# Reading a Minibinder Against Lysozyme, One Mutation at a Time

The target was a lysozyme, an enzyme that cuts bacterial cell walls, and the binder was a minibinder of 71 residues built from four helices. Every structure and every binding outcome below came from computation; none was measured at the bench. Each candidate was made from the parent, the best design so far, and replaced it only if its predicted binding was better.

Target sequence: MPPGELRMGDLGLDLIRHFEGFESEAYQDSVGVWTIGYGHTSNVRSGMVVTDGEAAQLLRGDVRDSAVAVQRRVEVPMLQQEFDALVSWTFNLGQGNLKASTLLKELNAGEHGKVPNEMRRWTRAGGEILDGLVRRRNSEANLWATGELKFDA

Starting design: DEEDGEGDAFDTMAEYAAENGEGGDELEEMVSELSNSLARALYERLLASEETLSPRRRRFIEALLRRLRSQ

Structure prediction before any mutation:
Amino acid sequence: MPPGELRMGDLGLDLIRHFEGFESEAYQDSVGVWTIGYGHTSNVRSGMVVTDGEAAQLLRGDVRDSAVAVQRRVEVPMLQQEFDALVSWTFNLGQGNLKASTLLKELNAGEHGKVPNEMRRWTRAGGEILDGLVRRRNSEANLWATGELKFDA
Amino acid sequence: DEEDGEGDAFDTMAEYAAENGEGGDELEEMVSELSNSLARALYERLLASEETLSPRRRRFIEALLRRLRSQ
């Protein structure tokens, strides 16, 4: 399917929700930023409360720019599961990293089978492997390859 | 010849910004595009490091803090 016809599906959103975690009440993070739901920070104030459904709607909005970036930058047909996985990956890492990636180059060359391994490469910060990123990349790569959500312990 | 920095969002953003821009504007844009959870995790990890901060690492920490506080 052409990328411009795809929209973020429930599996992609479920993957993001698993790794972001849910907070029903607004809290300040380690640098004092008001946060609620699944990592949402826009217009969050002390005393705000959301349901899981309201938080899911906020997340859907927060993902939109990443979905648009994938639609714009991928030049080859994709499966829905591939789109969902790449939008999740792009939401976490940002569209600048998508633009710079070998992943995008290989995908646009028609090398869909190389994408899972290219996703898995993105596990470091400042030279150090972050275990949470390893698990997150593995779930994204599996969604791409199989269409199923799988979460490592 | 080729440094393997891909897969480290930190090093990839720094190298890309240096190659494609005159400095902070490209880096600031790329940092602004990270998820909140990743930006926070990177900030905390880099701030907790006891290594001497390189100019590149310092620029990233400052950009991450500005991005986090601009919410």
């Amino acid at each position: 399917m052409p990328p411009g016809e795809l929209r973020m599906g429930d599996l992609g959103l479920d993957l993001i929700r698993h790794f972001e975690g849910f907070e029903s009440e607004a809290y300040q993070d380690s640098v004092g930023v008001w946060t609620i739901g699944y990592g949402h920070t826009s217009n969050v104030r002390s005393g705000m409360v959301v349901t899981d459904g309201e938080a899911a709607q906020l997340l859907r909005g927060d993902v939109r720019d990443s979905a648009v970036a994938v639609q714009r930058r991928v030049e080859v047909p994709m499966l829905q599961q591939e789109f969902d996985a790449l939008v999740s990956w792009t939401f976490n890492l940002g569209q600048g990293n998508l633009k710079a990636s070998t992943l995008l180059k290989e995908l646009n060359a028609g090398e869909h089978g190389k994408v899972p391994n290219e996703m898995r490469r993105w596990t470091r910060a400042g030279g150090e492997i972050l275990d949470g990123l390893v698990r997150r990349r593995n779930s994204e790569a599996n969604l791409w390859a199989t269409g199923e959500l799988k979460f490592d312990a | 010849d080729e440094e393997d920095g891909e897969g480290d969002a930190f090093d990839t953003m720094a190298e890309y910004a240096a190659e494609n821009g005159e400095g902070g504007d490209e880096l600031e844009e790329m940092v602004s595009e990270l998820s909140n959870s990743l930006a926070r995790a990177l900030y905390e990890r880099l701030l907790a490091s006891e290594e001497t901060l390189s100019p590149r690492r310092r620029r990233f920490i400052e950009a991450l803090l500005r991005r986090l506080r601009s919410q």

The starting design touched the target along three stretches. Its first loop lay by the target's 121–127 region: D4 formed a salt bridge with the target's R121, E6 hydrogen-bonded to T102 but sat near the like-charged E118, G7 paired backbone to backbone with T123 and R124, and D8 reached the backbone of G126 and G127. Just after it, on helix 1, the binder's Y16 hydrogen-bonded to the target's K99.

The end of helix 2 and the loop after it covered the target's 91–96 stretch. There the binder's M30, E33, L34 and S35 met F91, N92, L93, G94, Q95 and G96. Helix 3 followed, with L38 against the target's N92, L93 and L133, R40 in a salt bridge with D29, and R45 in another with E128. From the end of the chain, the binder's L68 and Q71 touched the target's V31, V33 and T41.

## D8K + E33S

The first candidate carried D8K and E33S, and its affinity flag was down, with a large predicted loss. In the parent, the binder's D8 hydrogen-bonded to the backbone of the target's G126 and G127 and lay against R124, while E33 hydrogen-bonded to the backbone of G96. The model could not place the candidate reliably, so its new contacts cannot be read. Lysine may have suited the site poorly because it puts a positive charge near the target's R124, but the two mutations were not separated.

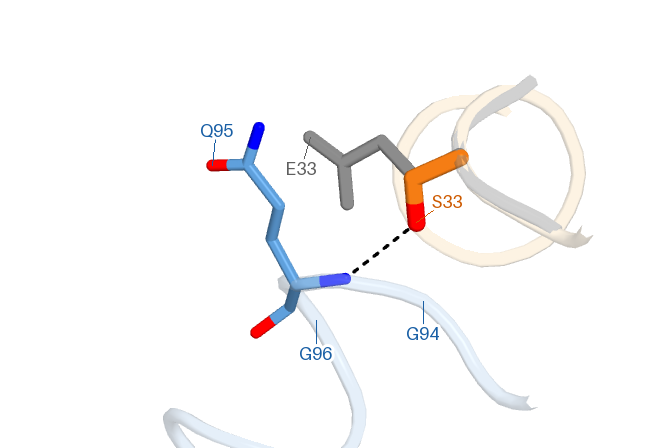
Close-up of E33S near the target's G94, Q95 and G96, with the old side chain in gray, the new one in orange and the target's residues in blue. These views use one predicted model apiece and draw its polar contacts as dashes; the text counts only contacts that most of the models share.

## E6D

In the E6D variant, the binder's predicted hold on the target was about the same, and the parent stayed. E6 had packed on the target's S101, T102 and W122 and hydrogen-bonded to T102. The shorter D6 kept only a slight touch on R121. Losing so much at so little predicted cost suggests that E6 had been worth little overall, perhaps because its charge sat close to the target's E118.

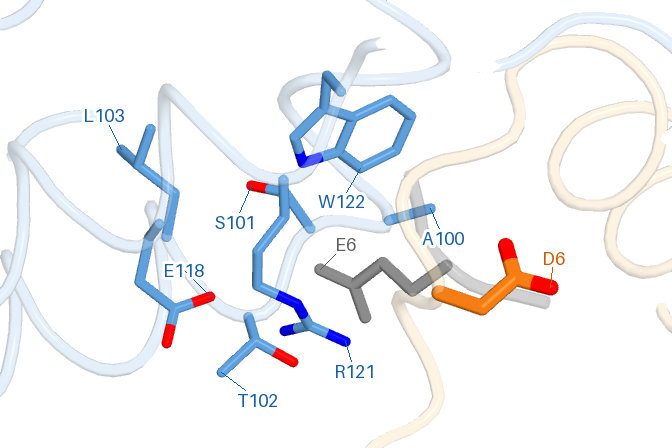
Close-up of E6D with the target's A100, S101, T102, L103, E118, R121 and W122.

## L38I

With L38I introduced, the verdict for predicted binding was impairment, and the parent was kept. L38, on helix 3, packed on the target's N92, L93 and L133. The candidate gave no dependable pose, so the fate of those contacts is unknown. Isoleucine is as greasy as leucine and about the same size, so the difference may lie in its branched shape.

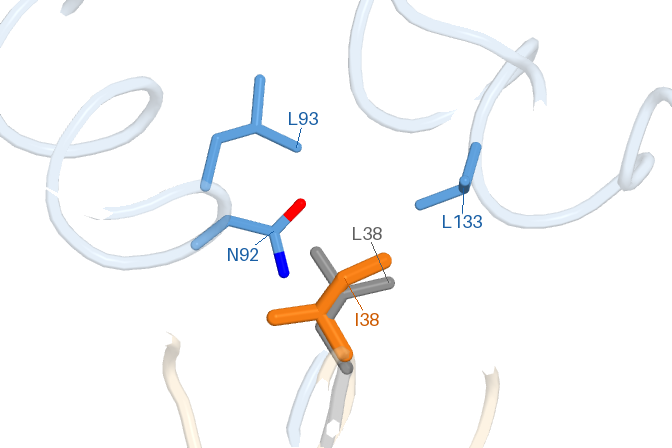
Close-up of L38I with the target's N92, L93 and L133.

## E33A + R45L

With E33A and R45L present, the binder's hold on the target was predicted to loosen greatly, so neither mutation was carried forward. E33 had hydrogen-bonded to the backbone of the target's G96, and R45 had formed a salt bridge with E128. Neither alanine nor leucine can form such polar contacts through its side chain, which may explain the loss. The pose was too uncertain to check this, or to divide the blame.

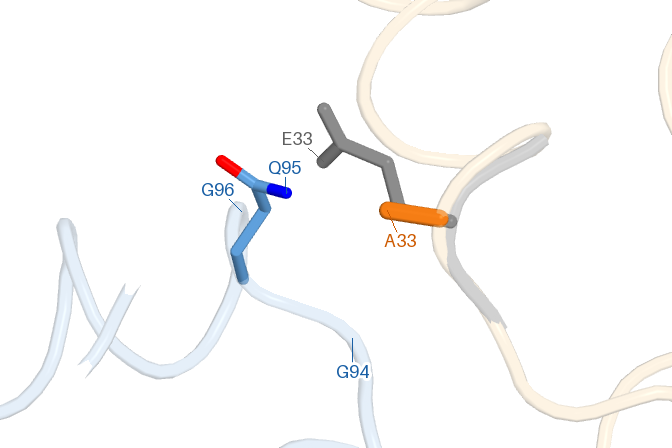
Close-up of E33A with the target's G94, Q95 and G96.

## G7R + M30F + N36E

With G7R, M30F and N36E together, the binder's modelled hold on the target loosened by a wide margin, and the parent stayed. G7 had paired through its backbone with the target's T123 and R124, M30 had packed on G96, and N36 had hydrogen-bonded to T41 and to the backbone of G39. No trustworthy pose emerged. One plausible contributor is that arginine brought bulk and positive charge to a spot beside the target's R121 and R124, but the trio cannot be untangled.

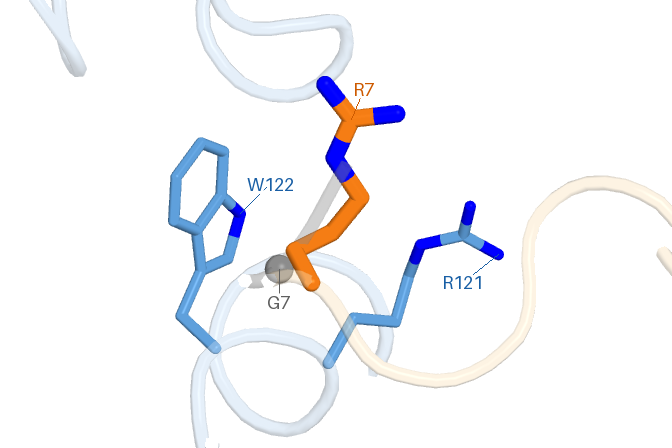
Close-up of G7R with the target's R121 and W122.

## D25A + L38F + L68A

The combined effect of D25A, L38F and L68A on predicted binding was favorable, and this candidate became the parent. F38 packed on the same target residues as L38 had: N92, L93 and L133. A68, though smaller than leucine, still packed on the target's V31, and position 25 had no steady contact before or after. Elsewhere, the binder's D8 lost its packing on the target's G126, and Q71 its packing on T41. A larger aromatic ring among the target's leucines may have helped, but no variant isolated it from the other two mutations.

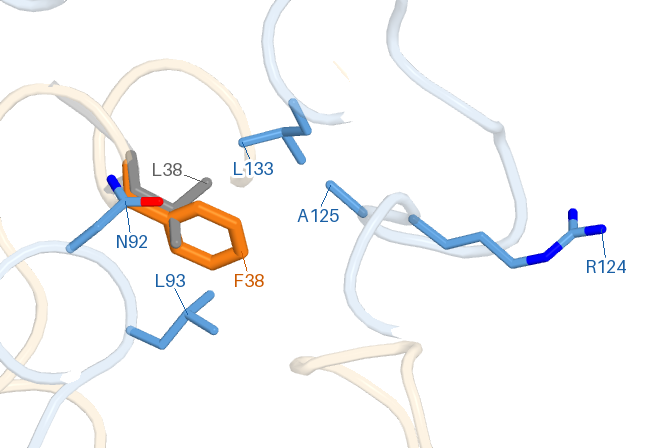
Close-up of L38F with the target's N92, L93, R124, A125 and L133.

## E6Q + E15R

For E6Q and E15R, the affinity flag was up: predicted binding improved, and the pair was carried forward. Q6 hydrogen-bonded to the backbone of the target's A100 and T102 and packed on S101, T102, R121 and W122. Unlike the earlier aspartate, glutamine matches glutamate in length, and it carries no charge to clash with the target's E118, a likely advantage. The binder's D4 also showed a salt bridge with the target's R121 that the parent had lacked. R15, like E15, made no steady contact, but its share of the gain remains unknown.

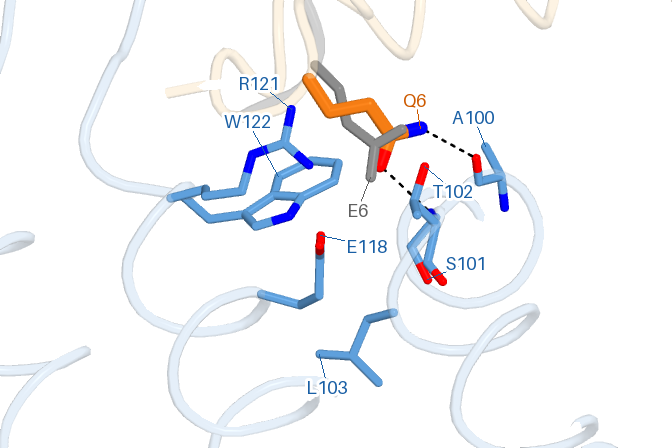
Close-up of E6Q with the target's A100, S101, T102, L103, E118, R121 and W122.

## E33Y

In the E33Y variant, the binder's predicted hold on the target was far weaker, and the parent stayed. This time the mutation stood alone and the pose could be read. Y33 still packed on the target's Q95, as E33 had, but the hydrogen bond to the backbone of G96 was gone. New contacts from the binder's D8 and A9 to the target's A125 and R124 did not make up for it. The loss of that hydrogen bond is the simplest reading.

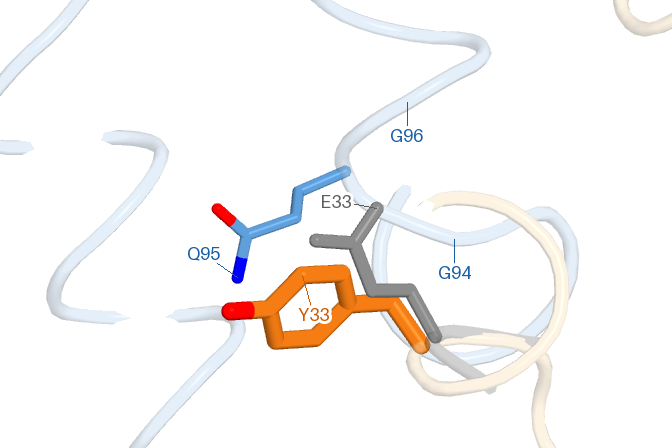
Close-up of E33Y with the target's G94, Q95 and G96.

## L34R

With L34R introduced, the verdict was a large predicted impairment, and the parent was retained. L34 had packed on the target's L93. R34 instead formed a salt bridge with the target's D62, an attractive contact in itself. Around it, though, the binder's E33 lost its hydrogen bond to G96, and S35 lost its backbone pairing with the target's F91 and N92. A charged side chain is a poor substitute for a greasy one against a leucine, and the new salt bridge evidently did not compensate in the prediction.

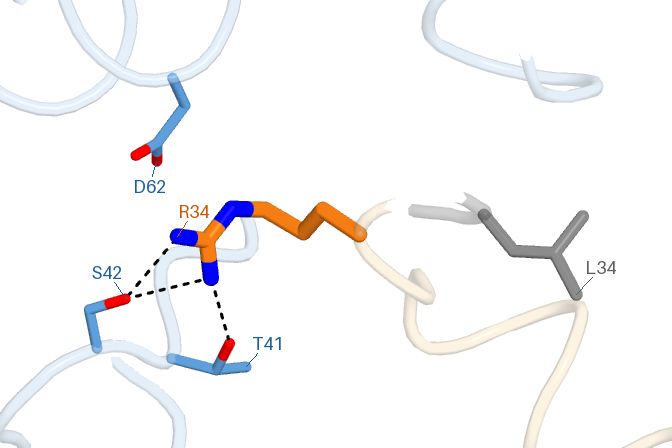
Close-up of L34R with the target's T41, S42 and D62, the old binder laid onto the new pose.

## S35Y + L65K + Q71K

With S35Y, L65K and Q71K present, the binder's hold was predicted to loosen severely, and the parent stayed. S35 had paired with the target's F91 and N92 through its backbone and hydrogen-bonded to N92 with its side chain. Y35 met D29, V31 and V33 of the target instead. K71 only grazed V33, losing the hydrogen bond to T41, and K65 touched nothing steadily. The binder's N36 and S37 also lost their hydrogen bonds to G39 and E20. Tyrosine's bulk may have been too much where a small serine had sat, though three mutations share the result.

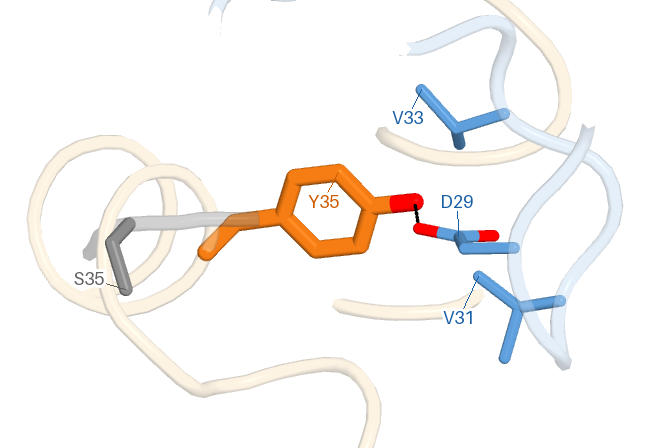
Close-up of S35Y with the target's D29, V31 and V33, the old binder laid onto the new pose.

## R57A

With R57A, the binder's predicted hold on the target was about unchanged, so the parent kept its place. R57, on helix 4, had only brushed the target's G126, and A57 made no steady contact. With so little to lose, a flat result is unsurprising.

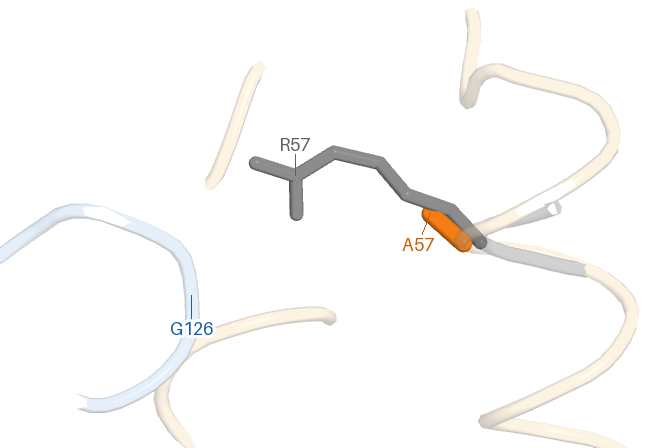
Close-up of R57A with the target's G126.

## D8L + A9K + E44S

The effect of D8L, A9K and E44S on predicted binding was strongly detrimental, and none was kept. In the parent, D8 packed on the target's R124 and hydrogen-bonded to the backbone of G127, A9 packed on W122, and E44 lay loosely near S30. The candidate's pose was not reliable enough to interpret. Leucine cannot supply the negative charge that D8 held beside the target's R124, which may be part of the reason.

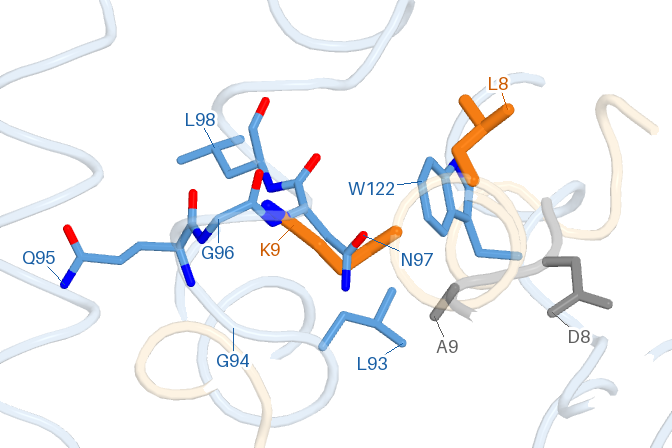
Close-up of D8L and A9K with the target's L93, G94, Q95, G96, N97, L98 and W122, the variant laid onto the earlier design's pose.

## D8W

For D8W, tested alone, the affinity flag was down, again with a large predicted loss, and the parent stayed. W8 made only faint contact with the target's W122 and R124, and the hydrogen bond to G127 disappeared. The neighboring Q6 lost its hydrogen bonds to the backbone of the target's A100 and T102. Like lysine and leucine, tryptophan lacks aspartate's negative charge, a shared feature that may explain all three results.

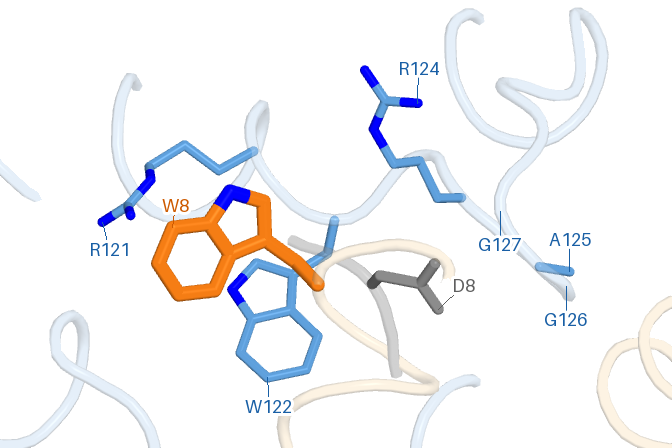
Close-up of D8W with the target's R121, W122, R124, A125, G126 and G127.

## D11Q

In the D11Q variant, the binder's predicted hold on the target was stronger, and the mutation was carried forward. Neither D11 nor Q11, on helix 1, touched the target steadily. Elsewhere, the binder's R40 and A68 gained packing on the target's V31, while N36 lost its packing on T41. These small, distant shifts do not clearly explain the gain.

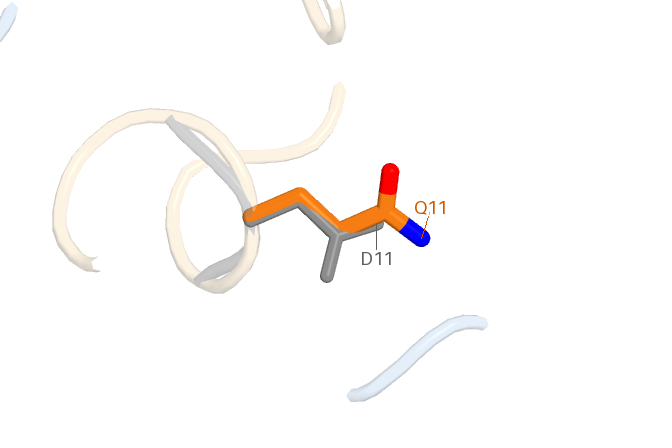
Close-up of D11Q, with no target residue close enough to be drawn.

## E26I

With E26I introduced, the verdict was no real change in predicted binding, and the parent stayed. Position 26, on helix 2, had no steady contact with the target before or after, which fits the flat result.

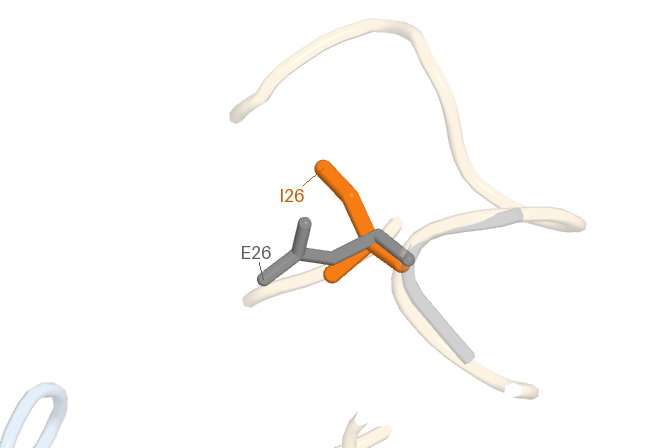
Close-up of E26I, with no target residue close enough to be drawn.

## R57E

With R57E present, the binder's hold on the target was predicted to loosen, and the parent was kept. Position 57 made no steady contact with either residue. Since R57A had been neutral, losing arginine is probably not the problem; the added negative charge may be, although the contacts do not show how.

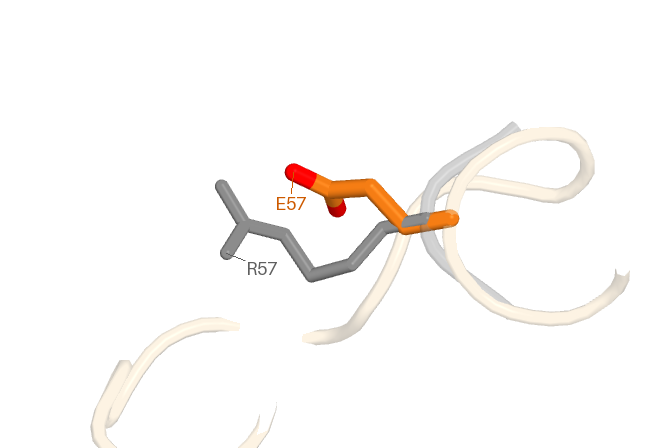
Close-up of R57E, with no target residue close enough to be drawn.

## The final design

The best design overall was therefore the D11Q candidate, which also carried D25A, L38F, L68A, E6Q and E15R. Its binding was predicted to be far better than that of the starting design, with a confidently modelled interface.

Final design: DEEDGQGDAFQTMARYAAENGEGGAELEEMVSELSNSFARALYERLLASEETLSPRRRRFIEALLRRARSQ

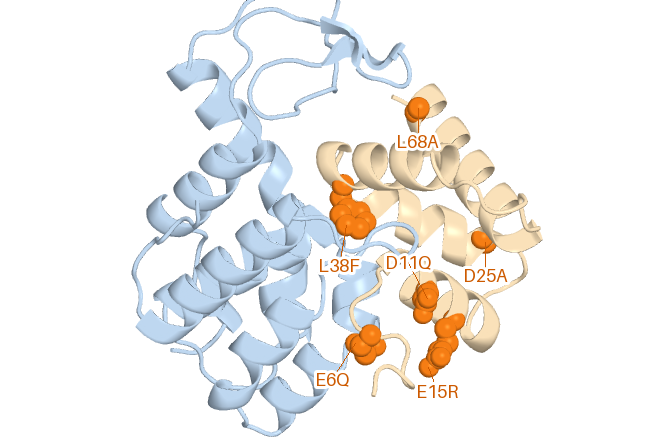
The whole final complex, with the target in pale blue, the binder in pale orange, and the side chains that differ from the start shown as orange spheres.

## What this target wants from a binder

The predictions favor an acid at binder position 33, reaching the backbone of the target's G96. Tyrosine alone cost a great deal there, and the candidates with serine or alanine fared just as poorly, though each had a partner mutation. They also favor aspartate at position 8, beside the target's R124 and G127: tryptophan failed alone, and lysine and leucine failed in company.

Against the target's L93, the predictions favor greasy side chains. Position 34 should stay leucine rather than become arginine. Position 38 accepts leucine or phenylalanine but not isoleucine, and phenylalanine's own contribution is unproven. At position 6, near the target's E118, a neutral glutamine looks preferable to an acid, with the caution that it arrived together with E15R.

Small residues at positions 7 and 35, where the backbone pairs with the target, and the salt bridge from R45 to the target's E128 seem worth keeping, but they were disturbed only in combinations. Away from the contacts, positions 26 and 57 tolerated a neutral replacement, D11Q helped for reasons the contacts leave open, and a negative charge at position 57 is best avoided.